# Reshaping a nanobody against a helix-turn-helix protein

The starting design was a 126-residue nanobody that lay against its target, a helix-turn-helix domain-containing protein from Streptomycetaceae, mostly through its long CDR3 loop. No binding was measured: every structure and effect described here came from a prediction model.

Target sequence: MAADAVRLIPRTLTLVLNDQGLSLRATAAGSGVNRQAIADLLAGRSWPDVATVARLAHFTGTNLWPDAIKIDRKRTH

Starting nanobody: EVQLQASGGGLVQAGGSLRLSCAASGRTDSIYAMAWFRQAPGKEREFVTAISLSGGSTSYTDSVKGRFTISRDNAKNTVYLEMNSLKPEDTAVYYCATSLVANPDDYDDGVAYQYWGQGTQVTVSS

Co-folded model of the target and the binder:
Amino acid sequence: MAADAVRLIPRTLTLVLNDQGLSLRATAAGSGVNRQAIADLLAGRSWPDVATVARLAHFTGTNLWPDAIKIDRKRTH
Amino acid sequence: EVQLQASGGGLVQAGGSLRLSCAASGRTDSIYAMAWFRQAPGKEREFVTAISLSGGSTSYTDSVKGRFTISRDNAKNTVYLEMNSLKPEDTAVYYCATSLVANPDDYDDGVAYQYWGQGTQVTVSS
């Protein structure tokens, strides 16, 4: 499950940014995630953390989490 | 997980030509753009040219327009840089780089490139 998130979130983000025509510059400005952090996530060089993924998901209007790894937040507080 | 191999550098006299190659391997199905940057001794790395691997659009820094041409061979996951009318000012290590996001706003931004080759030396003598 965690290995799938490390692999799949970057691929999903790649597709979303290209499909929406978003640059790293525009994504950083709109999401509040710095450009280097976005680049590292895309490359799989960093572990995706919840806050970063949430900011990117909110800005792009997409769900970046794989279905199999979604954690019911009500059960994991 | 993308590896880049740049080759084709060498020593040429001013006015000469070289052709650089950059071959990508590994997770190449997600590469959306490829670029050449260069770094001369004592200077910061600078953007030279980029090409979109989906639409084929290109960009060049002003100092190389009309002299350098980027092209690609998608079947081989390879880009080429044809360098003509070379000047001593073109002397540098040339790095190829790949981006998972193809957007013209990012082409000259080194941060936008996730994977980098080791570079190939180009030396232009007067």

Residues are numbered sequentially along each chain, with no antibody numbering scheme.

Early in CDR3, Leu100 and Val101 sat against the target's leucines 17, 24 and 42, while the backbone at 100 and 102 hydrogen-bonded to the target's Asn18. Asn103 and the aspartates at 105, 106, 108 and 109 followed the target from Gly21 to Arg25, with Asp109 also reaching its Arg35. Val111, Gln114 and Tyr115 met the target between Arg35 and Arg45. From CDR1, Tyr32 rested on the target's Thr14 and Asn18. This design was the first lead, and each candidate was built on the lead of the moment.

## V101I/V111R

V101I/V111R was predicted to be harmful. The larger Ile101 kept valine's contacts and added the target's Leu42. Arg111 gained a backbone hydrogen bond to the target's Arg45, but Gln114 lost its own. Position 111 also left the target's Arg35, and Asp109 stopped packing against its Arg25. The new arginine found no acidic partner, which may have been costly on such a basic surface.

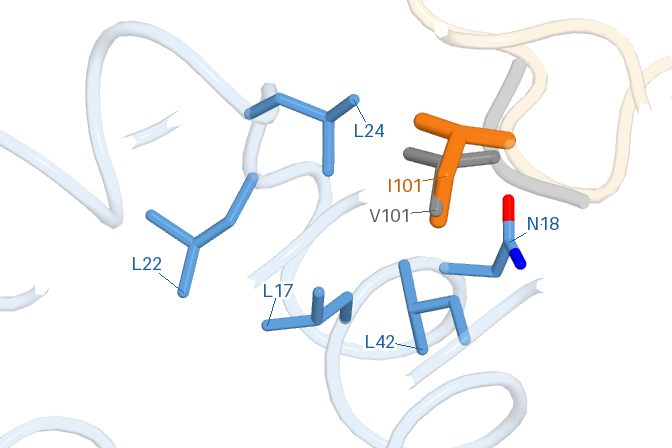
V101I near the target's Leu17, Leu24 and Leu42, with the old side chain gray, the new one orange and target residues blue. Each close-up shows one of several predicted models, with close polar atoms joined by dashes; the description keeps to bonds found in a majority of the models.

## D106N/D108E

Predicted affinity fell with D106N/D108E. Asp106 had hydrogen-bonded to the target backbone at Leu24 and Arg25, and neutral Asn106 kept only the Leu24 bond. Glu108, though still acidic, lost the salt bridge to the target's Arg25. Carboxylates suit exposed backbone NH groups and arginines, so both charge and reach may have mattered.

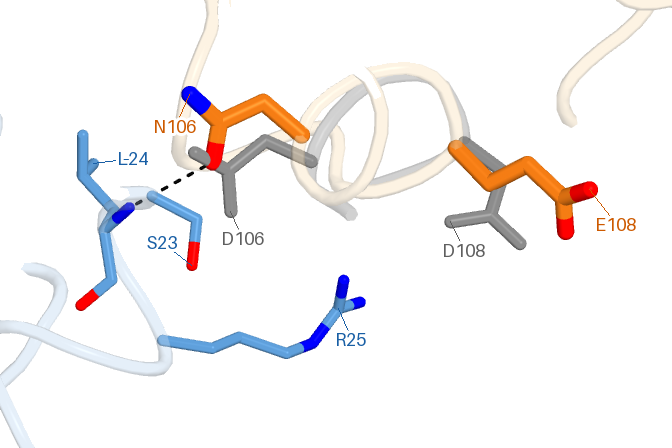
D106N/D108E beside the target's Ser23, Leu24 and Arg25.

## N103D/D106N

N103D/D106N was expected to reduce affinity sharply, and the model could no longer place the nanobody reliably. Asn103 had hydrogen-bonded to the backbone of the target's Gly21. An amide can donate such a bond, whereas a charged aspartate can only accept one. Swapping the amide and acid preserved net charge but probably mismatched them with their partners.

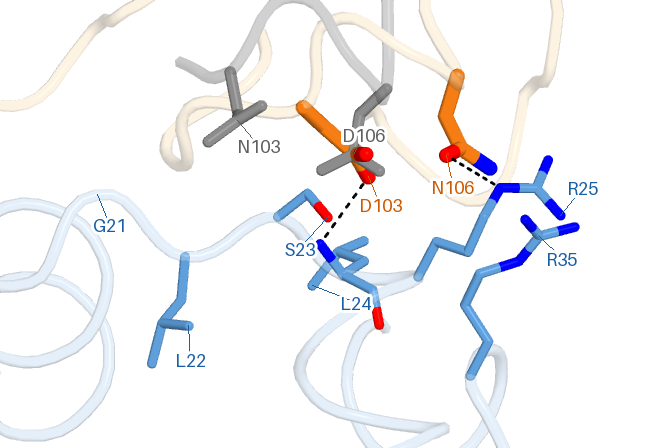
N103D/D106N with the target's Gly21 to Arg25 and Arg35.

## Y32L/L100D/N103L/Q114D

Y32L/L100D/N103L/Q114D was predicted to be very harmful, leaving no trustworthy pose. It put a charge where Leu100 had met the target's Leu42, removed the amide that bonded to its Gly21, and altered the residues facing its Thr14 and Ala43. Any of these could have contributed.

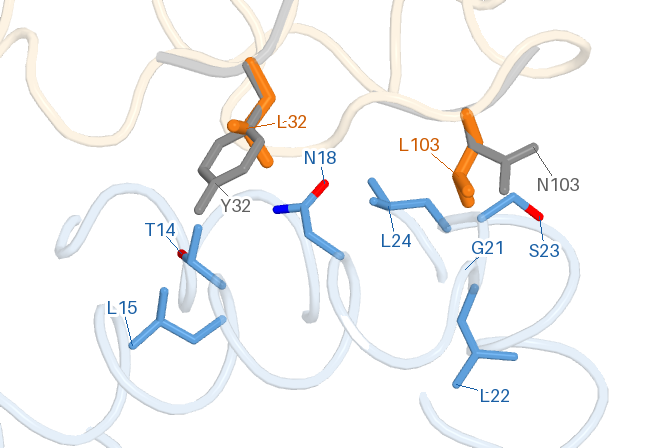
N103L and Y32L, overlaid on the earlier design's pose, near the target's Thr14, Asn18 and Gly21 to Leu24.

## R27K/S30M/L100G/D106F

With R27K/S30M/L100G/D106F, predicted affinity dropped steeply and the binding position became uncertain. The CDR1 changes were peripheral: Arg27 had sat near the target's Arg11, and Ser30 had only grazed its Thr14. The likelier causes were glycine, which removed the side chain touching the target's Leu42, and phenylalanine, which could not replace Asp106's hydrogen bonds.

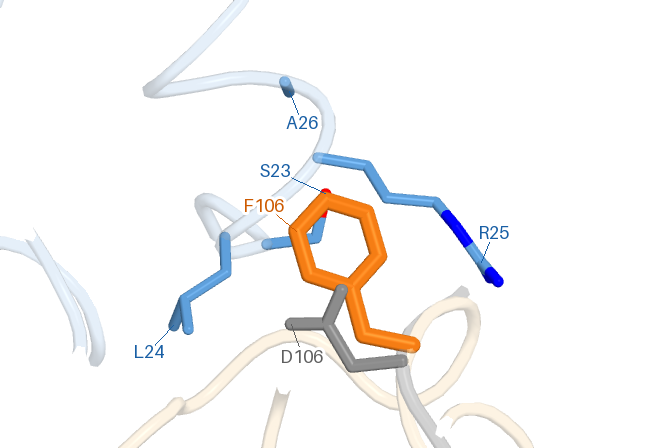
D106F, overlaid on the earlier design's pose, beside the target's Ser23 to Ala26.

## N103T/D106E/V111I/Q114D

N103T/D106E/V111I/Q114D was expected to reduce affinity greatly, and it gave no dependable arrangement to inspect. Thr103 was still polar and Glu106 still acidic, but hydrogen bonds to the target's backbone depend on precise side-chain length. That may explain the loss, though the changes at 111 and 114 could share the blame.

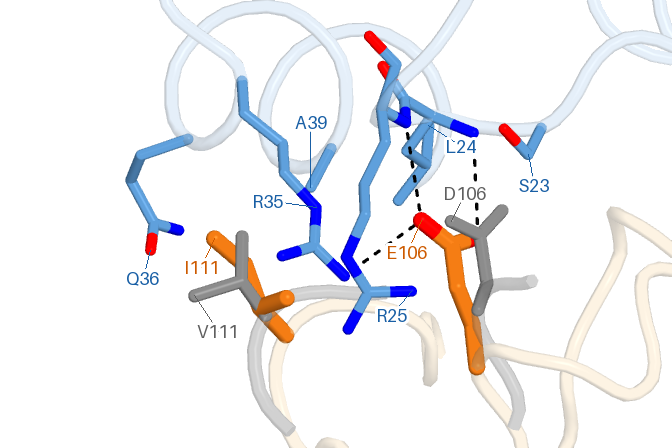
D106E and V111I with the target's Ser23 to Arg25, Arg35, Gln36 and Ala39.

## N103Y/D105Q/D106Q/D109Q

Predicted affinity fell a long way for N103Y/D105Q/D106Q/D109Q. The model did not settle on a pose. The glutamines stripped most of the negative charge facing the target's Arg25 and Arg35, and a bulky tyrosine replaced the asparagine beside its Gly21. Both plausibly undermined the loop's fit.

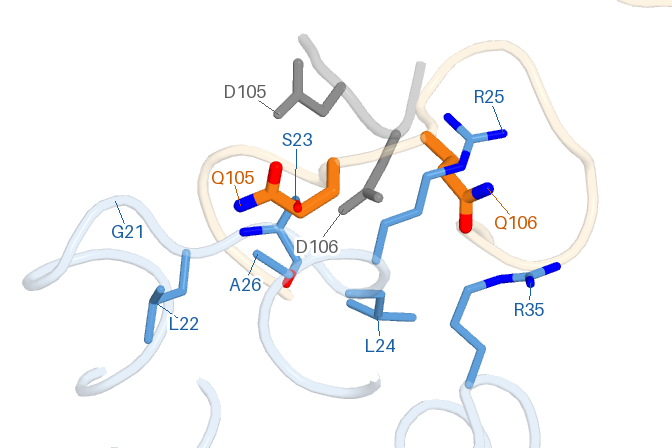
D106Q and D105Q, overlaid on the earlier design's pose, near the target's Gly21 to Ala26 and Arg35.

## Y32W/L100E/N103S/Y115V

The model predicted Y32W/L100E/N103S/Y115V to be harmful. Trp32 and Val115 made no lasting contact, unlike the tyrosines they replaced. The short Ser103 touched the target's Ser23 but lost the bond to its Gly21. Glu100 merely brushed the target's Thr14, and the backbone bonds from 100 and 102 to its Asn18 disappeared, suggesting that the start of CDR3 had loosened.

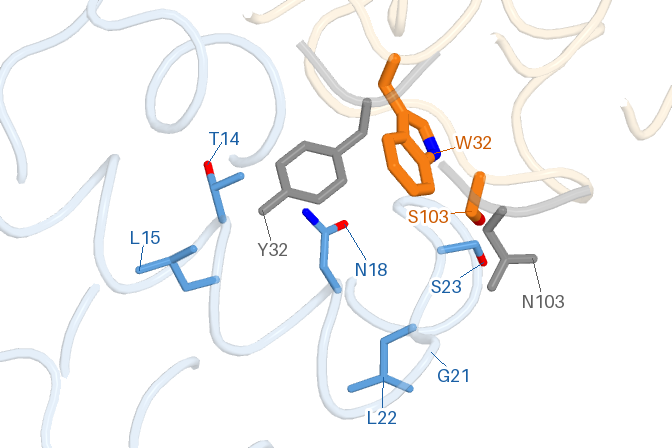
N103S and Y32W near the target's Thr14, Asn18 and Gly21 to Ser23.

## R27K/D105Y

R27K/D105Y was expected to reduce affinity. Lys27 no longer sat close to the target's Arg11, seemingly easing a repulsion. Tyr105 lay against the target's Gly21 and Ser23 but gave up the backbone bond to its Arg25. Meanwhile, Leu100 lost hold of the target's Asn18 and Leu42, so the ring may have gained its packing by displacing the loop.

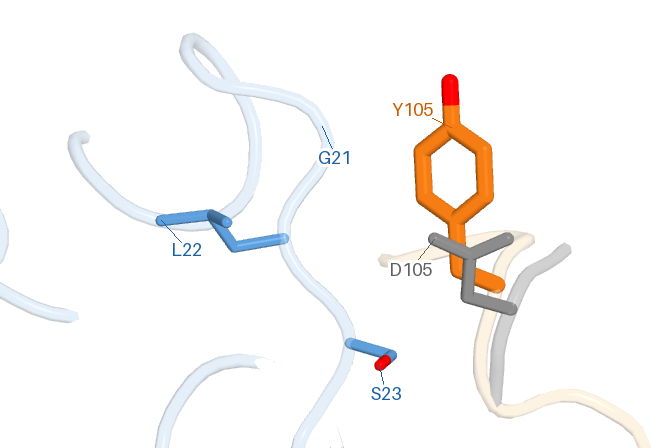
D105Y beside the target's Gly21, Leu22 and Ser23, with the old binder overlaid on the new pose.

## V111F/A112V

Predicted affinity went down with V111F/A112V. Phe111 added the target's Ala39 and a backbone bond to its Arg45, and Val112 pressed on the Leu24 that alanine had only skimmed. In exchange, Val101, Asp109 and Gln114 lost contacts with the target's Leu17, Arg25 and Arg45, respectively. The extra bulk seems to have shifted the interface without improving it.

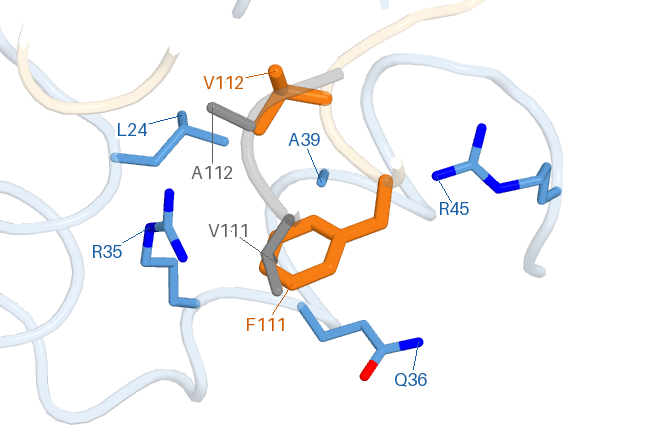
V111F/A112V among the target's Leu24, Arg35, Gln36, Ala39 and Arg45.

## D109Y/V111R

D109Y/V111R was predicted to be helpful and became the current lead. Tyr109 gave up aspartate's salt bridges, instead packing against the target's Leu24 and Arg35 and hydrogen-bonding to the backbone of its Gln36. A tyrosine suits such a spot, with a ring for the nonpolar surfaces and a hydroxyl for the bond. Arg111 formed a salt bridge with the target's Asp40 and a backbone bond to its Arg45, despite their like charges. Asp105 took over the pairing with the target's Arg25 as Asp108 let go.

V111R had not reached Asp40 in the first candidate, so Tyr109 may have helped position it.

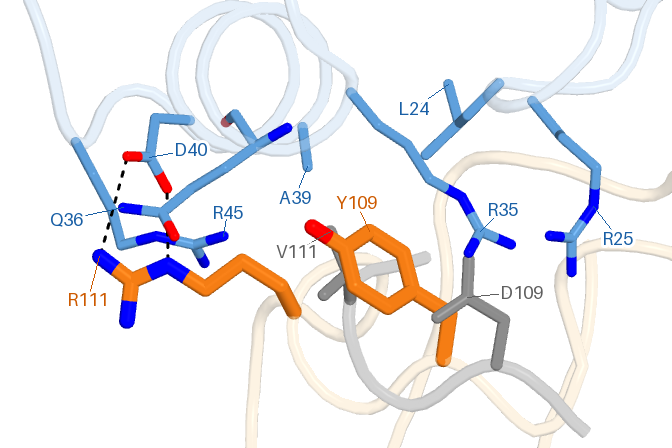
D109Y/V111R with the target's Leu24, Arg25, Arg35, Gln36, Asp40 and Arg45.

## Y109R/R111Q

Against the new lead, Y109R/R111Q was predicted to be severely harmful, and no reliable pose emerged. Arg109 put a positive charge where the ring had met the target's Arg35, while neutral Gln111 could not form a salt bridge with its Asp40. Repulsion and lost pairing were both plausible causes.

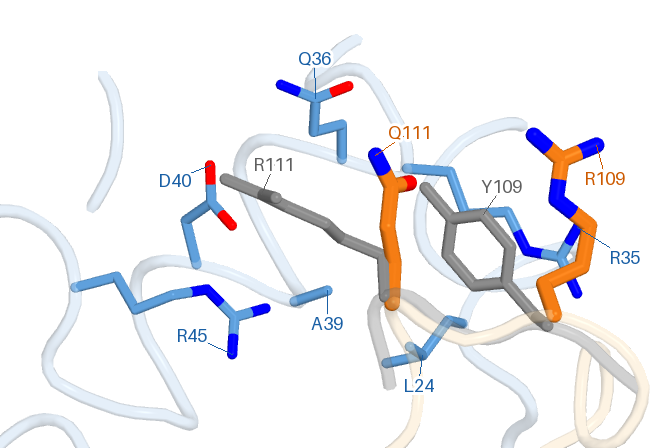
Y109R/R111Q, overlaid on the earlier design's pose, near the target's Leu24, Arg35, Asp40 and Arg45.

## G55S/Y109D/R111V/A112G

G55S/Y109D/R111V/A112G brought a large fall in predicted affinity. Restoring Asp109 recovered a salt bridge to the target's Arg35 but surrendered the contacts with its Leu24 and Gln36. Val111 reached neither Asp40 nor Arg45 on the target. Ser55, in CDR2, stayed clear of the interface, and Gly112 made only glancing contact. The result supported the tyrosine and arginine pair, although glycine may also have made the loop floppier.

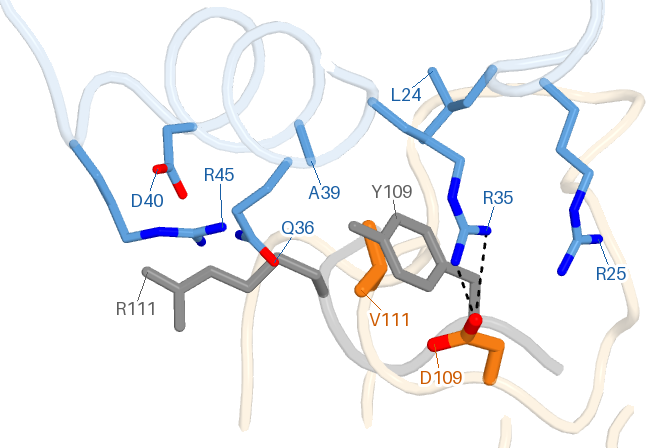
Y109D and R111V with the target's Leu24, Arg25, Arg35, Asp40 and Arg45.

## G55S/V101I

G55S/V101I was predicted to be harmless, with about the same affinity, and was not carried forward. Ser55 again made no steady contact. In the current lead, Val101 touched only the target's Leu24, and isoleucine added its Leu17 and Leu42. That fuller packing brought no clear gain.

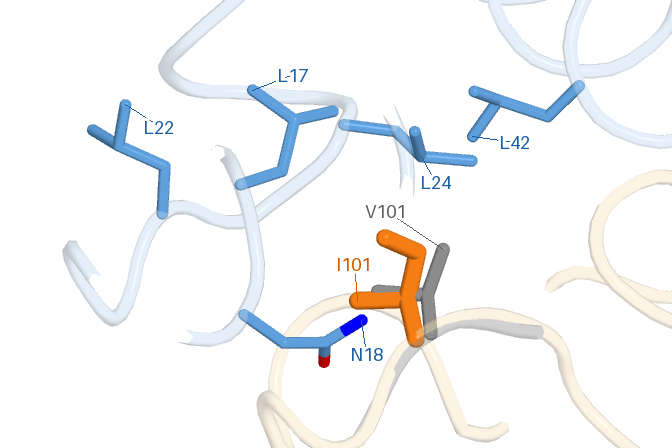
V101I among the target's Leu17, Leu24 and Leu42.

## A33T/S52R/V101I/P104L

Predicted affinity rose with A33T/S52R/V101I/P104L, which became the current lead. Only Ile101 among the changed residues touched the target steadily, adding Leu42 to Leu24. Elsewhere, Ala102 packed against the target's Asn18, Asp105 hydrogen-bonded to its Ser23, and Asp106 formed a salt bridge with its Arg25. Tyr32 lost its packing, as did Leu100.

Since V101I had just made no difference alongside G55S, the other changes may have helped indirectly, perhaps by letting CDR3 resettle without its proline. The contacts did not reveal which mattered.

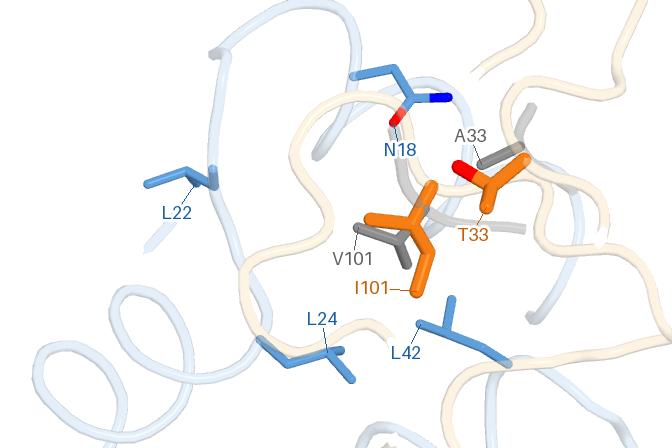
V101I and A33T, with the target's Asn18, Leu22, Leu24 and Leu42.

## R111V/Y113L

R111V/Y113L was expected to reduce affinity markedly. Val111 kept the backbone bond to the target's Arg45 but lost the salt bridge to its Asp40. Leu113 lost the backbone bond that Tyr113 had made to that same arginine. Farther along the interface, Asn103 and Asp105 released the target's Gly21 and Ser23. New contacts from Tyr107 and Asp108 to its Arg35 apparently did not compensate.

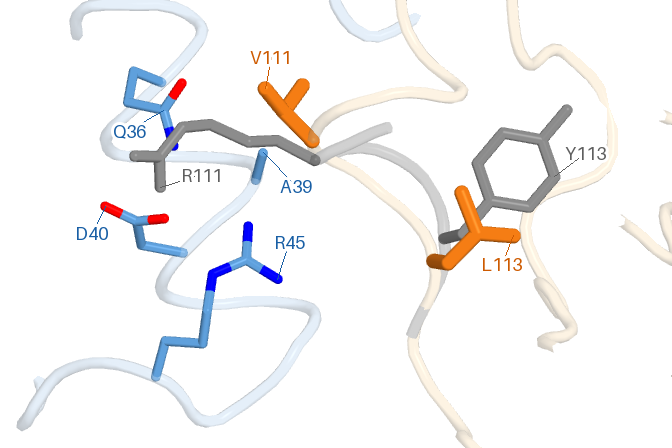
R111V/Y113L near the target's Gln36, Ala39, Asp40 and Arg45.

## What this target wants from a binder

The best design carried A33T/S52R/V101I/P104L/D109Y/V111R. Its interface was modelled with confidence, and its predicted affinity was far above that of the start.

Final nanobody: EVQLQASGGGLVQAGGSLRLSCAASGRTDSIYTMAWFRQAPGKEREFVTAIRLSGGSTSYTDSVKGRFTISRDNAKNTVYLEMNSLKPEDTAVYYCATSLIANLDDYDYGRAYQYWGQGTQVTVSS

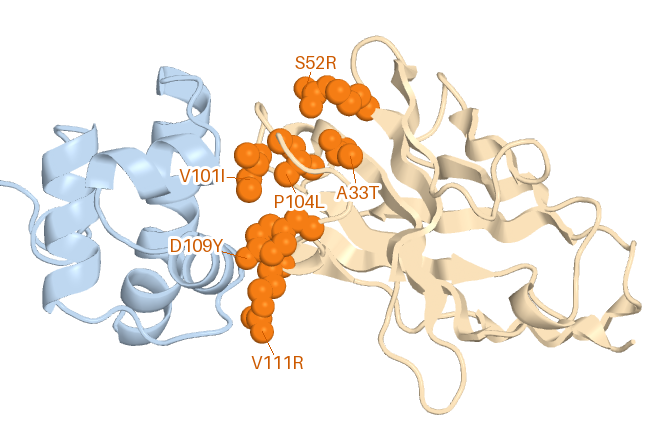
The whole final complex, with the target pale blue, the binder pale orange and side chains that differ from the start as orange spheres.

The predictions favor an interface carried by CDR3, with different chemistry along its length. It begins with nonpolar residues: leucine at 100, valine or isoleucine at 101 against the target's leucines, and backbone bonds from 100 and 102 to its Asn18. Next come short polar side chains, with Asn103 for the target's Gly21 and aspartates at 105 and 106 for its Ser23, Arg25 and Arg35. Then Tyr109 covers the target's Leu24 and Arg35, Arg111 pairs with its Asp40, and Tyr113 and Gln114 meet its Arg45 and Ala43.

The predictions argue against an acid or glycine at 100, replacing Asn103, lengthening or neutralizing Asp106, a positive charge at 109, and removing Arg111 once Tyr109 is in place. Every candidate combined several changes, so these are patterns rather than isolated effects. Added bulk was not enough on its own: the favored designs matched the target's charges while keeping the loop's hydrogen bonds to its Asn18 and Gly21.